Interviewer: The target is the CSON010231 protein of Culicoides sonorensis: MIKEKENDAFLIIIEQILREKTGIRQICAVFILDHNSNDVSLPAVVIKRPREISLTEIEILEIADDCLQNDLKLHGGVFFVDEFPVTVDGIHDRRKIEEFANNFHRKQIMEAKISRELNRRKLKPHTCL

The starting design is a minibinder of 81 residues: DDDDDDEIRADFAEFAALLAELLRNGVSPDRLLPQAGRFFRIRRRVRRRGRRSRRERRRLRRAARRLLRAFRARARAVAAR

Predicted structure:
């Protein structure tokens, strides 16, 4: 696993900017691995959706695109959860939140790859179904 | 190669500590975002797999040090207020 402490300050900047711009308080920024490149860390956010929510994933991505710059843009995505996992002390478990975001991102990449492969296979002889 | 990577990692740790201190002292994240982005880009280039030439690694290390030096000066000026 990548050392997390070197990333804390970058994640704090992302969280504070998005809290200010969206009004959502329950935001946890993480770095996830780009499945296509093992050495690239992508910024992403995991958000606990408030009950009176009016902002969608796309709207939050648009806000982030306007206020974040360069490599700190949210290329890793925006993901909603019903509850953040917590430690025994009752604070947000950032390790598990990062694991959730990585798993979801990996699943999205895998589904896209399968869809492209199925389209290519339409052009092959049909001996299998 | 290992010595250059260790020095760059130490520079990132110091940068992160300074950034956290400035945030605690009320500096707006918007004002810090450009330098944070530049440090992040340098770190990504250092961390990419694949051997870079010794000359390119030294260039990245010098760029990180230059940026850190400028950031230290800003942090010192804020603390002096």
């Amino acid at each position: 696993m990548i050392k997390e402490k070197e990333n804390d300050a970058f994640l704090i900047i992302i969280e504070q900017i998005l809290r200010e711009k969206t009004g959502i308080r329950q935001i946890c920024a993480v770095f996830i691995l780009d499945h296509n490149s093992n050495d690239v860390s992508l910024p992403a956010v995991v958000i606990k959706r408030p009950r009176e929510i009016s902002l969608t994933e796309i709207e939050i991505l648009e806000i982030a695109d306007d206020c974040l710059q360069n490599d700190l843009k949210l290329h890793g995505g925006v993901f909603f959860v019903d509850e953040f996992p917590v430690t025994v002390d009752g604070i947000h478990d950032r390790r598990k939140i990062e694991e959730f975001a990585n798993n979801f991102h990996r699943k999205q990449i895998m589904e896209a790859k399968i869809s492209r492969e199925l389209n290519r296979r339409k052009l092959k002889p049909h001996t299998c179904l | 190669d290992d010595d250059d990577d260790d020095e760059i990692r130490a520079d990132f740790a110091e940068f992160a500590a300074l950034l956290a201190e400035l945030l605690r002292n009320g500096v707006s994240p918007d004002r810090l975002l450009p330098q944070a982005g530049r440090f992040f880009r340098i770190r990504r280039r250092v961390r990419r797999r694949g051997r870079r030439s010794r000359r390119e690694r030294r260039r990245l290390r010098r760029a990180a040090r230059r940026l850190l030096r400028a950031f230290r000066a800003r942090a010192r000026a804020v603390a002096a207020r």

What is the site like?

Designer: Target residues A9, F10, I12, I13 and I17 form a hydrophobic helical face, with F31 on a strand and a loop running from L68 to L72. The binder's first two helices cover this area, and its R41 and R44 form salt bridges with target D71. All structures and binding changes here are computed predictions, not experimental observations.

Interviewer: What does the binder substitution R65->Q do?

Designer: It is predicted to be harmless. Position 65 lies on helix 3, where neither side chain keeps contact with the target. The starting design remains the incumbent, our best so far.

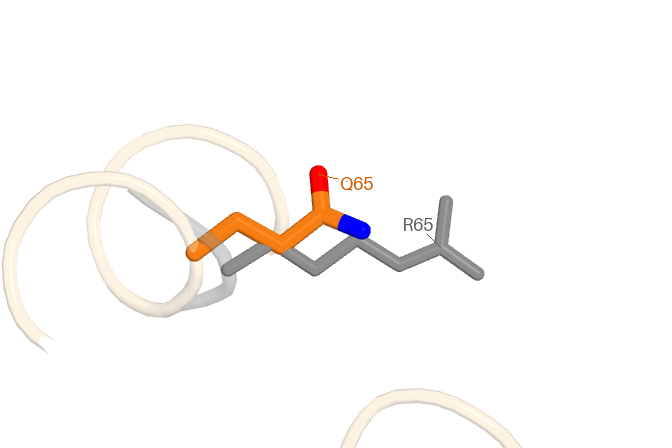
R65->Q, with no target residue near enough to draw; close-ups show old side chains in gray, new ones in orange and target residues in blue. Here and below, any dashes link polar atoms that lie close in one sampled model; some don't hold up in repeat predictions, and the text doesn't count them.

Interviewer: And D6->R, on helix 1?

Designer: Predicted binding is about the same. The charge reverses, but neither residue engages the target, and D6 stays.

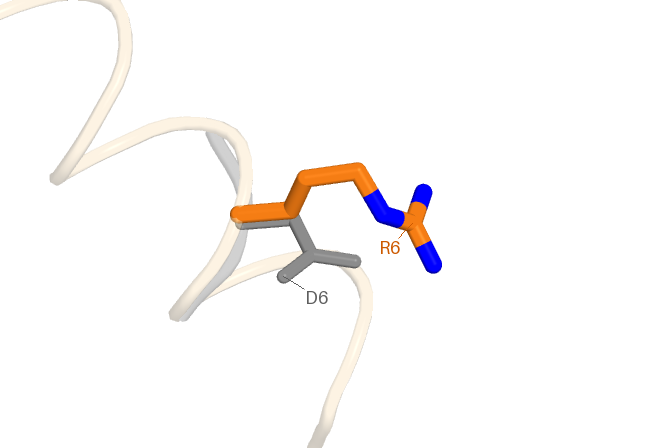
D6->R, with no target residue within drawing range.

Interviewer: What about L33->F, on helix 2?

Designer: That candidate is predicted to bind worse. The leucine rests against target L68, Q69 and L72, whereas with phenylalanine the binder cannot be placed reliably. The ring may be too bulky to fit beside the loop.

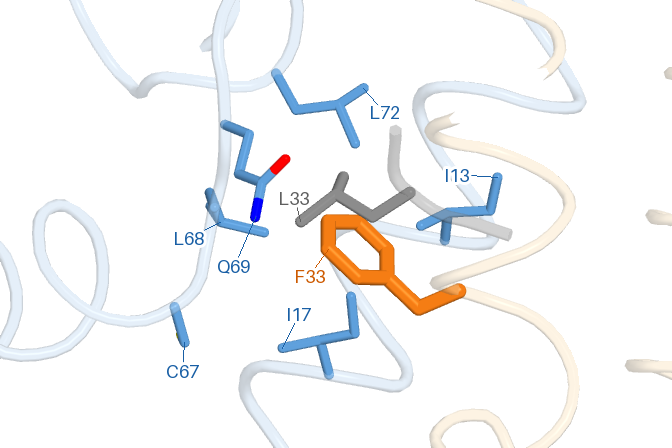
L33->F with target I13, I17, C67, L68, Q69 and L72.

Interviewer: Suppose A36->D and R43->K come together on helix 2.

Designer: The pair is predicted to be harmful. A36 touches target F10 and R43 hydrogen-bonds to target N7, but the new complex has no trustworthy arrangement. Burying a carboxylate against F10 could be costly, though the effects cannot be separated.

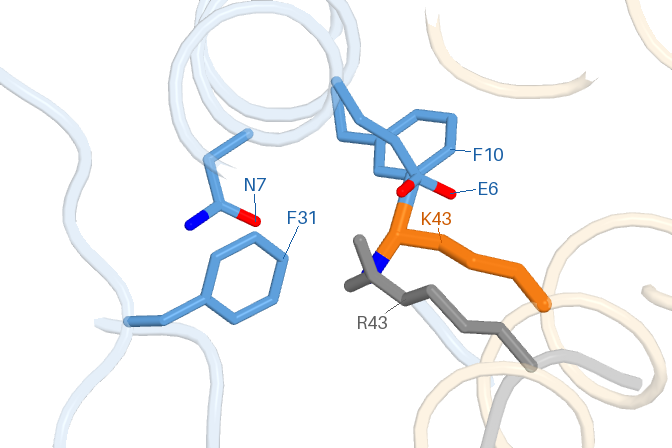
R43->K with target E6, N7, F10 and F31.

Interviewer: How does R47->Y fare, further along that helix?

Designer: No real change in binding is predicted. The arginine only grazes target E6 and D39. Tyrosine adds a hydrogen bond to E6, perhaps too exposed to matter, so the incumbent stands.

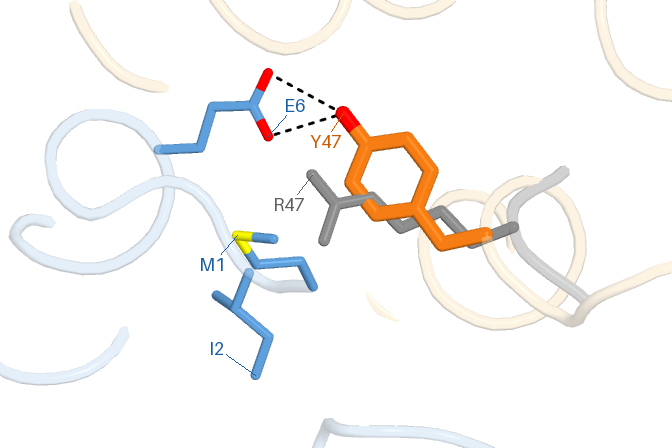
R47->Y with target M1, I2 and E6.

Interviewer: What happens with A36->I?

Designer: It is predicted to bind worse. Alanine fits against target F10, while isoleucine leaves the binder's placement uncertain. Isoleucine is hydrophobic too, so the likely problem is lack of room.

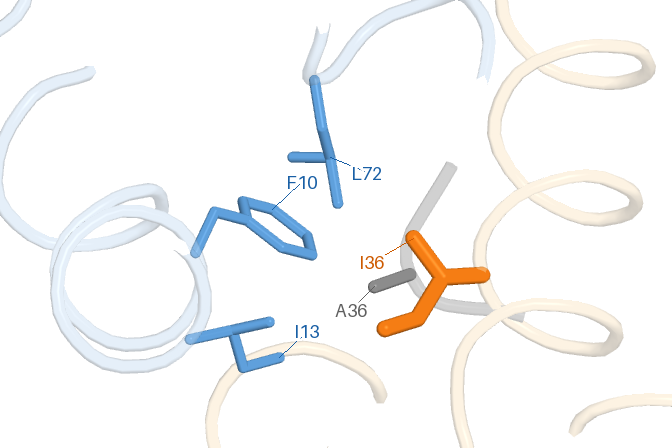
A36->I with target F10, I13 and L72.

Interviewer: And A20->L on helix 1, together with A36->S?

Designer: Together they are predicted to be harmless, and neither is kept. L20 presses against target A9, which alanine only brushes, and S36 still meets F10. Binder D30 gains a salt bridge to target K21, while binder P29 loses target I13. Serine's fit supports the idea that position 36 needs something small.

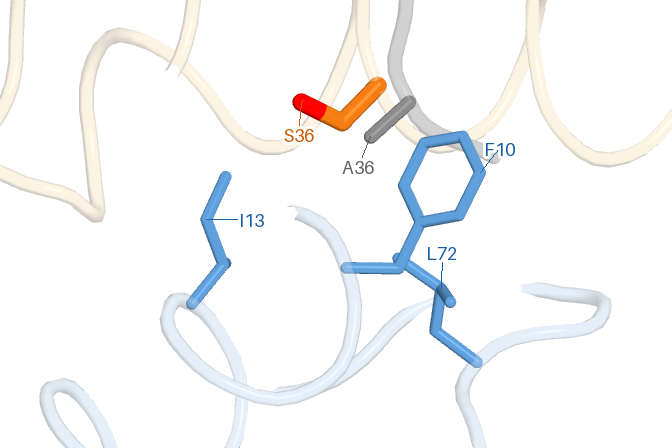
A36->S with target F10, I13 and L72.

Interviewer: What does L19->V do on helix 1?

Designer: It is predicted to bind about as well. Valine keeps leucine's contacts with target A9 and I13, so a shorter hydrophobic group seems adequate. Binder L23 loses I13 and binder R43 reaches target F10. The starting design is still the incumbent.

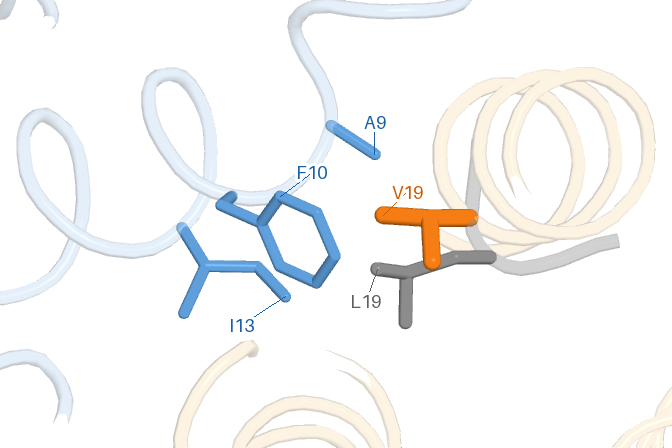
L19->V with target A9, F10 and I13.

Interviewer: What about F40->R, on helix 2?

Designer: This candidate is predicted to bind much better and becomes the incumbent. Phenylalanine lies against target F10, F31, D71 and L72. Arginine still lies along F10, F31 and L72, and also hydrogen-bonds to the backbone of target S41 and D71. Binder R44 loses its packing against D71. Arginine probably suits this spot because its long stem covers hydrophobic surface while its tip satisfies backbone carbonyls, which a phenyl ring cannot do.

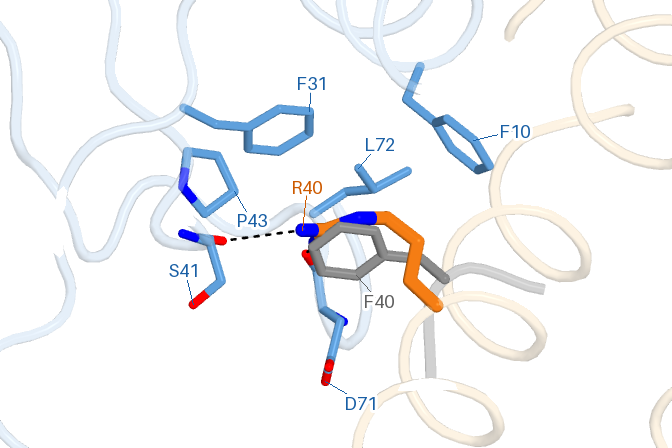
F40->R with target F10, F31, S41, P43, D71 and L72.

Interviewer: On that background, what does R43->K do alone?

Designer: It is predicted to bind much worse. R43 now forms a salt bridge with target E6, and lysine retains it. Elsewhere, binder F12 loses E6 and F10, and R40 loses L72, although R40 and R44 gain contact with D71 and R40 bonds to S41. Arginine's broader tip may hold the helices in a better position, but the contacts do not clearly explain so large a drop.

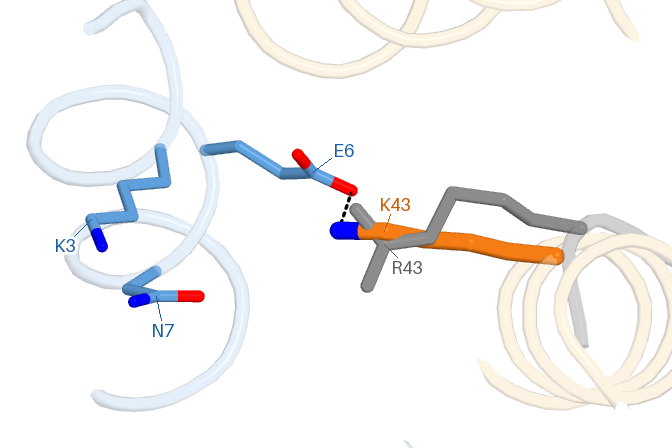
R43->K with target K3, E6 and N7.

Interviewer: How about R9->E, on helix 1?

Designer: The substitution is predicted to be helpful, and it is carried forward. R9 hardly reaches target E6, and glutamate has no lasting target contact. Binder R40 gains a hydrogen bond to target S41 and binder R44 settles against target V40, while binder F12 loses E6. The benefit seems indirect, perhaps a small shift in how the binder sits.

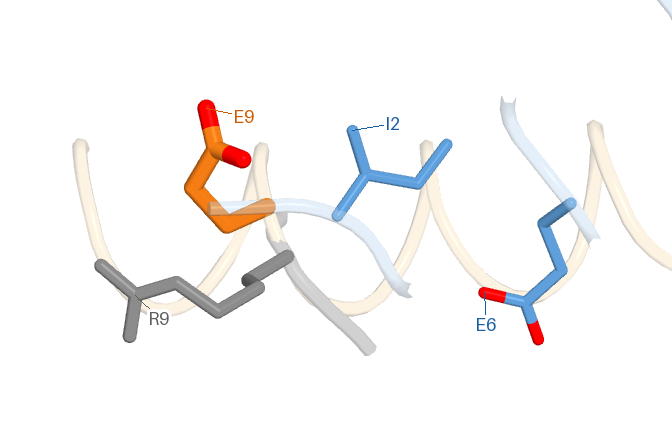
R9->E with target I2 and E6.

Interviewer: And R44->Q, on helix 2?

Designer: It is predicted to be very harmful. Arginine lies against target V40 and forms a salt bridge with D71, while glutamine only skims V40, S41 and D71. Being shorter and neutral, it probably lacks both the reach and the charge needed here.

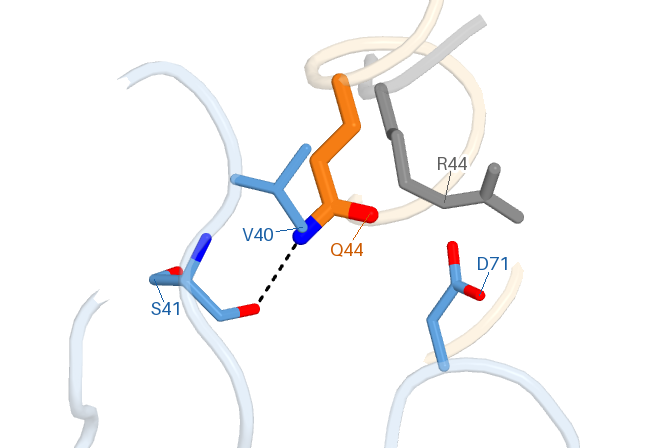
R44->Q with target V40, S41 and D71.

Interviewer: What does F12->L do on helix 1?

Designer: That candidate is predicted to bind much worse. F12 rests on target F10, and with leucine no dependable binding arrangement emerges. The contact between aromatic rings may help seat the helix.

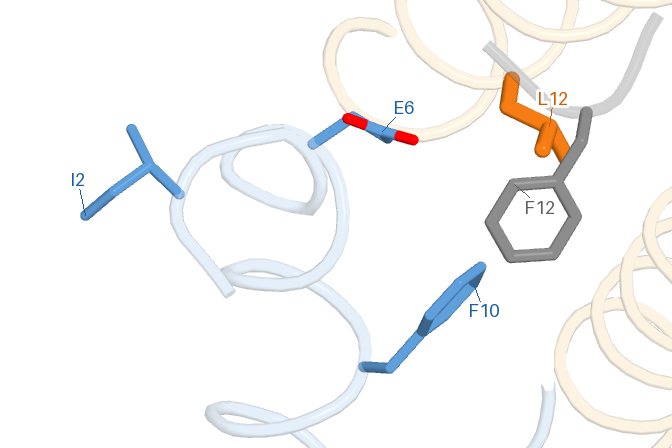
F12->L with target I2, E6 and F10.

Interviewer: What about L33->V with P34->R?

Designer: The pair is predicted to bind better, giving a new incumbent. L33 here touches target I13, I17, L68, Q69 and L72, and valine keeps I13, I17 and L68. R34 retains proline's contact with Q69 and adds a hydrogen bond from its own backbone to target N70. Binder G37 also gains a backbone-to-backbone hydrogen bond with D71. A smaller side chain may let the loop approach, and replacing proline frees a backbone NH, but neither substitution can be credited alone.

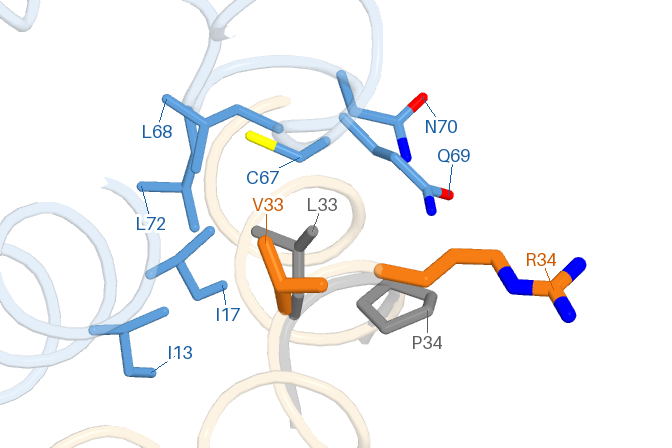
L33->V and P34->R with target I13, I17, C67, L68, Q69, N70 and L72.

Interviewer: How does A13->Q fare on helix 1?

Designer: It is predicted to be neutral. Alanine brushes target E6 and glutamine brushes K3, so this position seems peripheral. A13 stays.

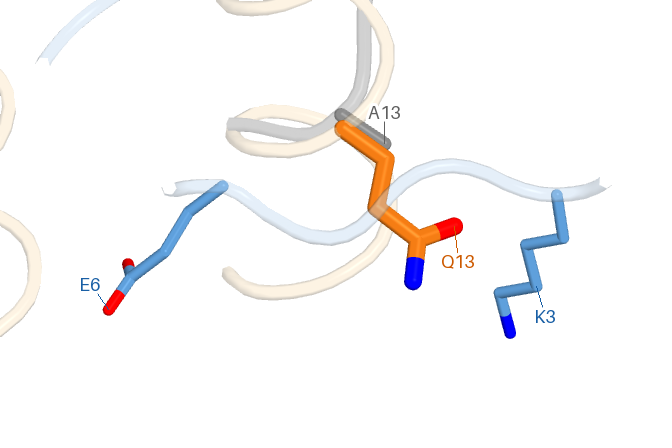
A13->Q with target K3 and E6.

Interviewer: And P29->A, on helix 2?

Designer: Predicted binding hardly changes, so the incumbent holds. Alanine keeps proline's contacts with target I13 and I17 but loses Q16. The hydrogen bonds from binder R34 and R41 to target N70 also disappear, suggesting that they are dispensable.

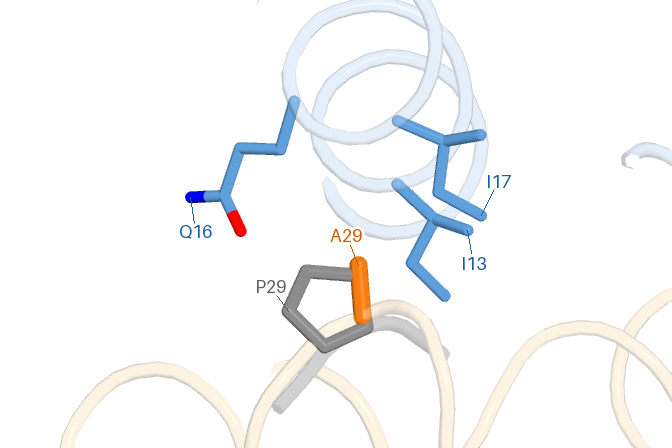
P29->A with target I13, Q16 and I17.

Interviewer: What does F12->L do in the present incumbent?

Designer: Again it is predicted to bind much worse. Leucine makes no sustained target contact where phenylalanine meets F10, and binder R40's new contact with target P43 does not appear to compensate. The same result on both backgrounds suggests that the ring's size and shape matter.

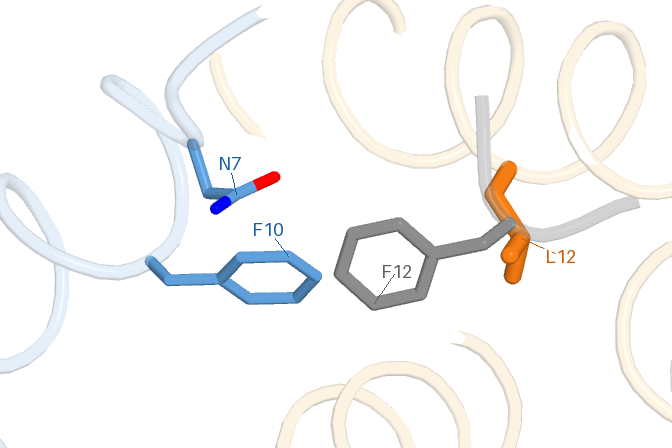
F12->L with target N7 and F10.

Interviewer: What about A16->G, on helix 1?

Designer: It is predicted to be harmless, though no improvement. Alanine touches target E6, whereas glycine only skirts A9 and F10, and binder R41 loses its hydrogen bond to N70. The methyl group apparently contributes little.

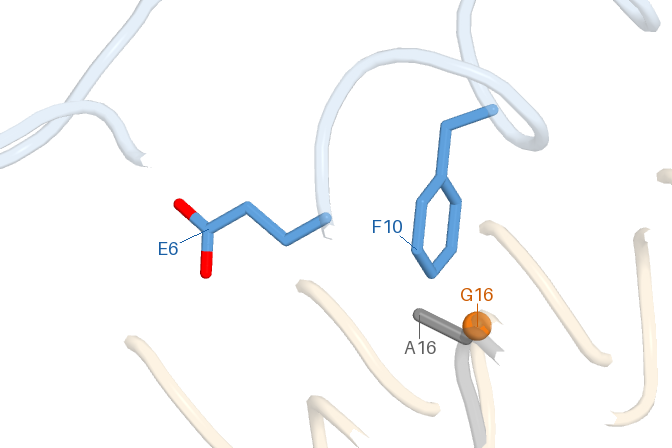
A16->G with target E6 and F10.

Interviewer: Which design is best overall?

Designer: The one carrying R9->E, L33->V, P34->R and F40->R. It is predicted to bind much better than the start, with a confidently modelled interface: DDDDDDEIEADFAEFAALLAELLRNGVSPDRLVRQAGRFRRIRRRVRRRGRRSRRERRRLRRAARRLLRAFRARARAVAAR

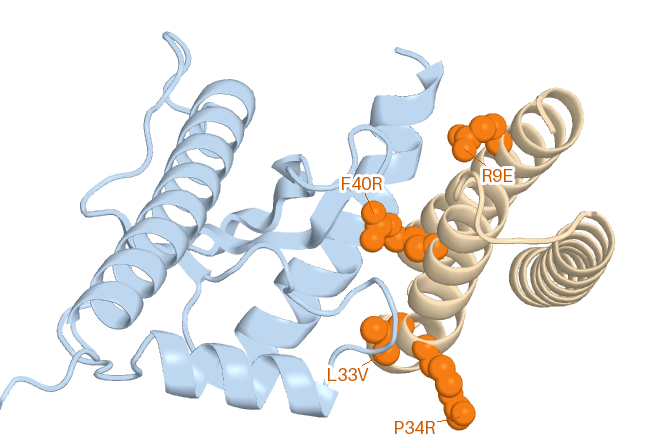
The final complex, with the target in pale blue, the binder in pale orange and side chains that differ from the start as orange spheres.

Interviewer: So what does this target want from a binder?

Designer: The predictions favor hydrophobic cover for its helical face, with binder F12 and F15 against target F10, and binder L19, L23, P29 and V33 around target I13. Position 12 favors an aromatic ring, while 19 and 29 tolerate smaller side chains.

They also favor binder arginines at 40, to span the hydrophobic patch and bond to the target backbone, at 44, to pair with target D71, and at 43, where lysine is a poor replacement. Binder V33 with R34 suits the target loop, which G37 meets backbone to backbone, and E9 seems to help indirectly. The changes to avoid, by these predictions, are extra bulk at 33 or 36, probably a negative charge at 36, leucine at 12, lysine at 43 and glutamine at 44.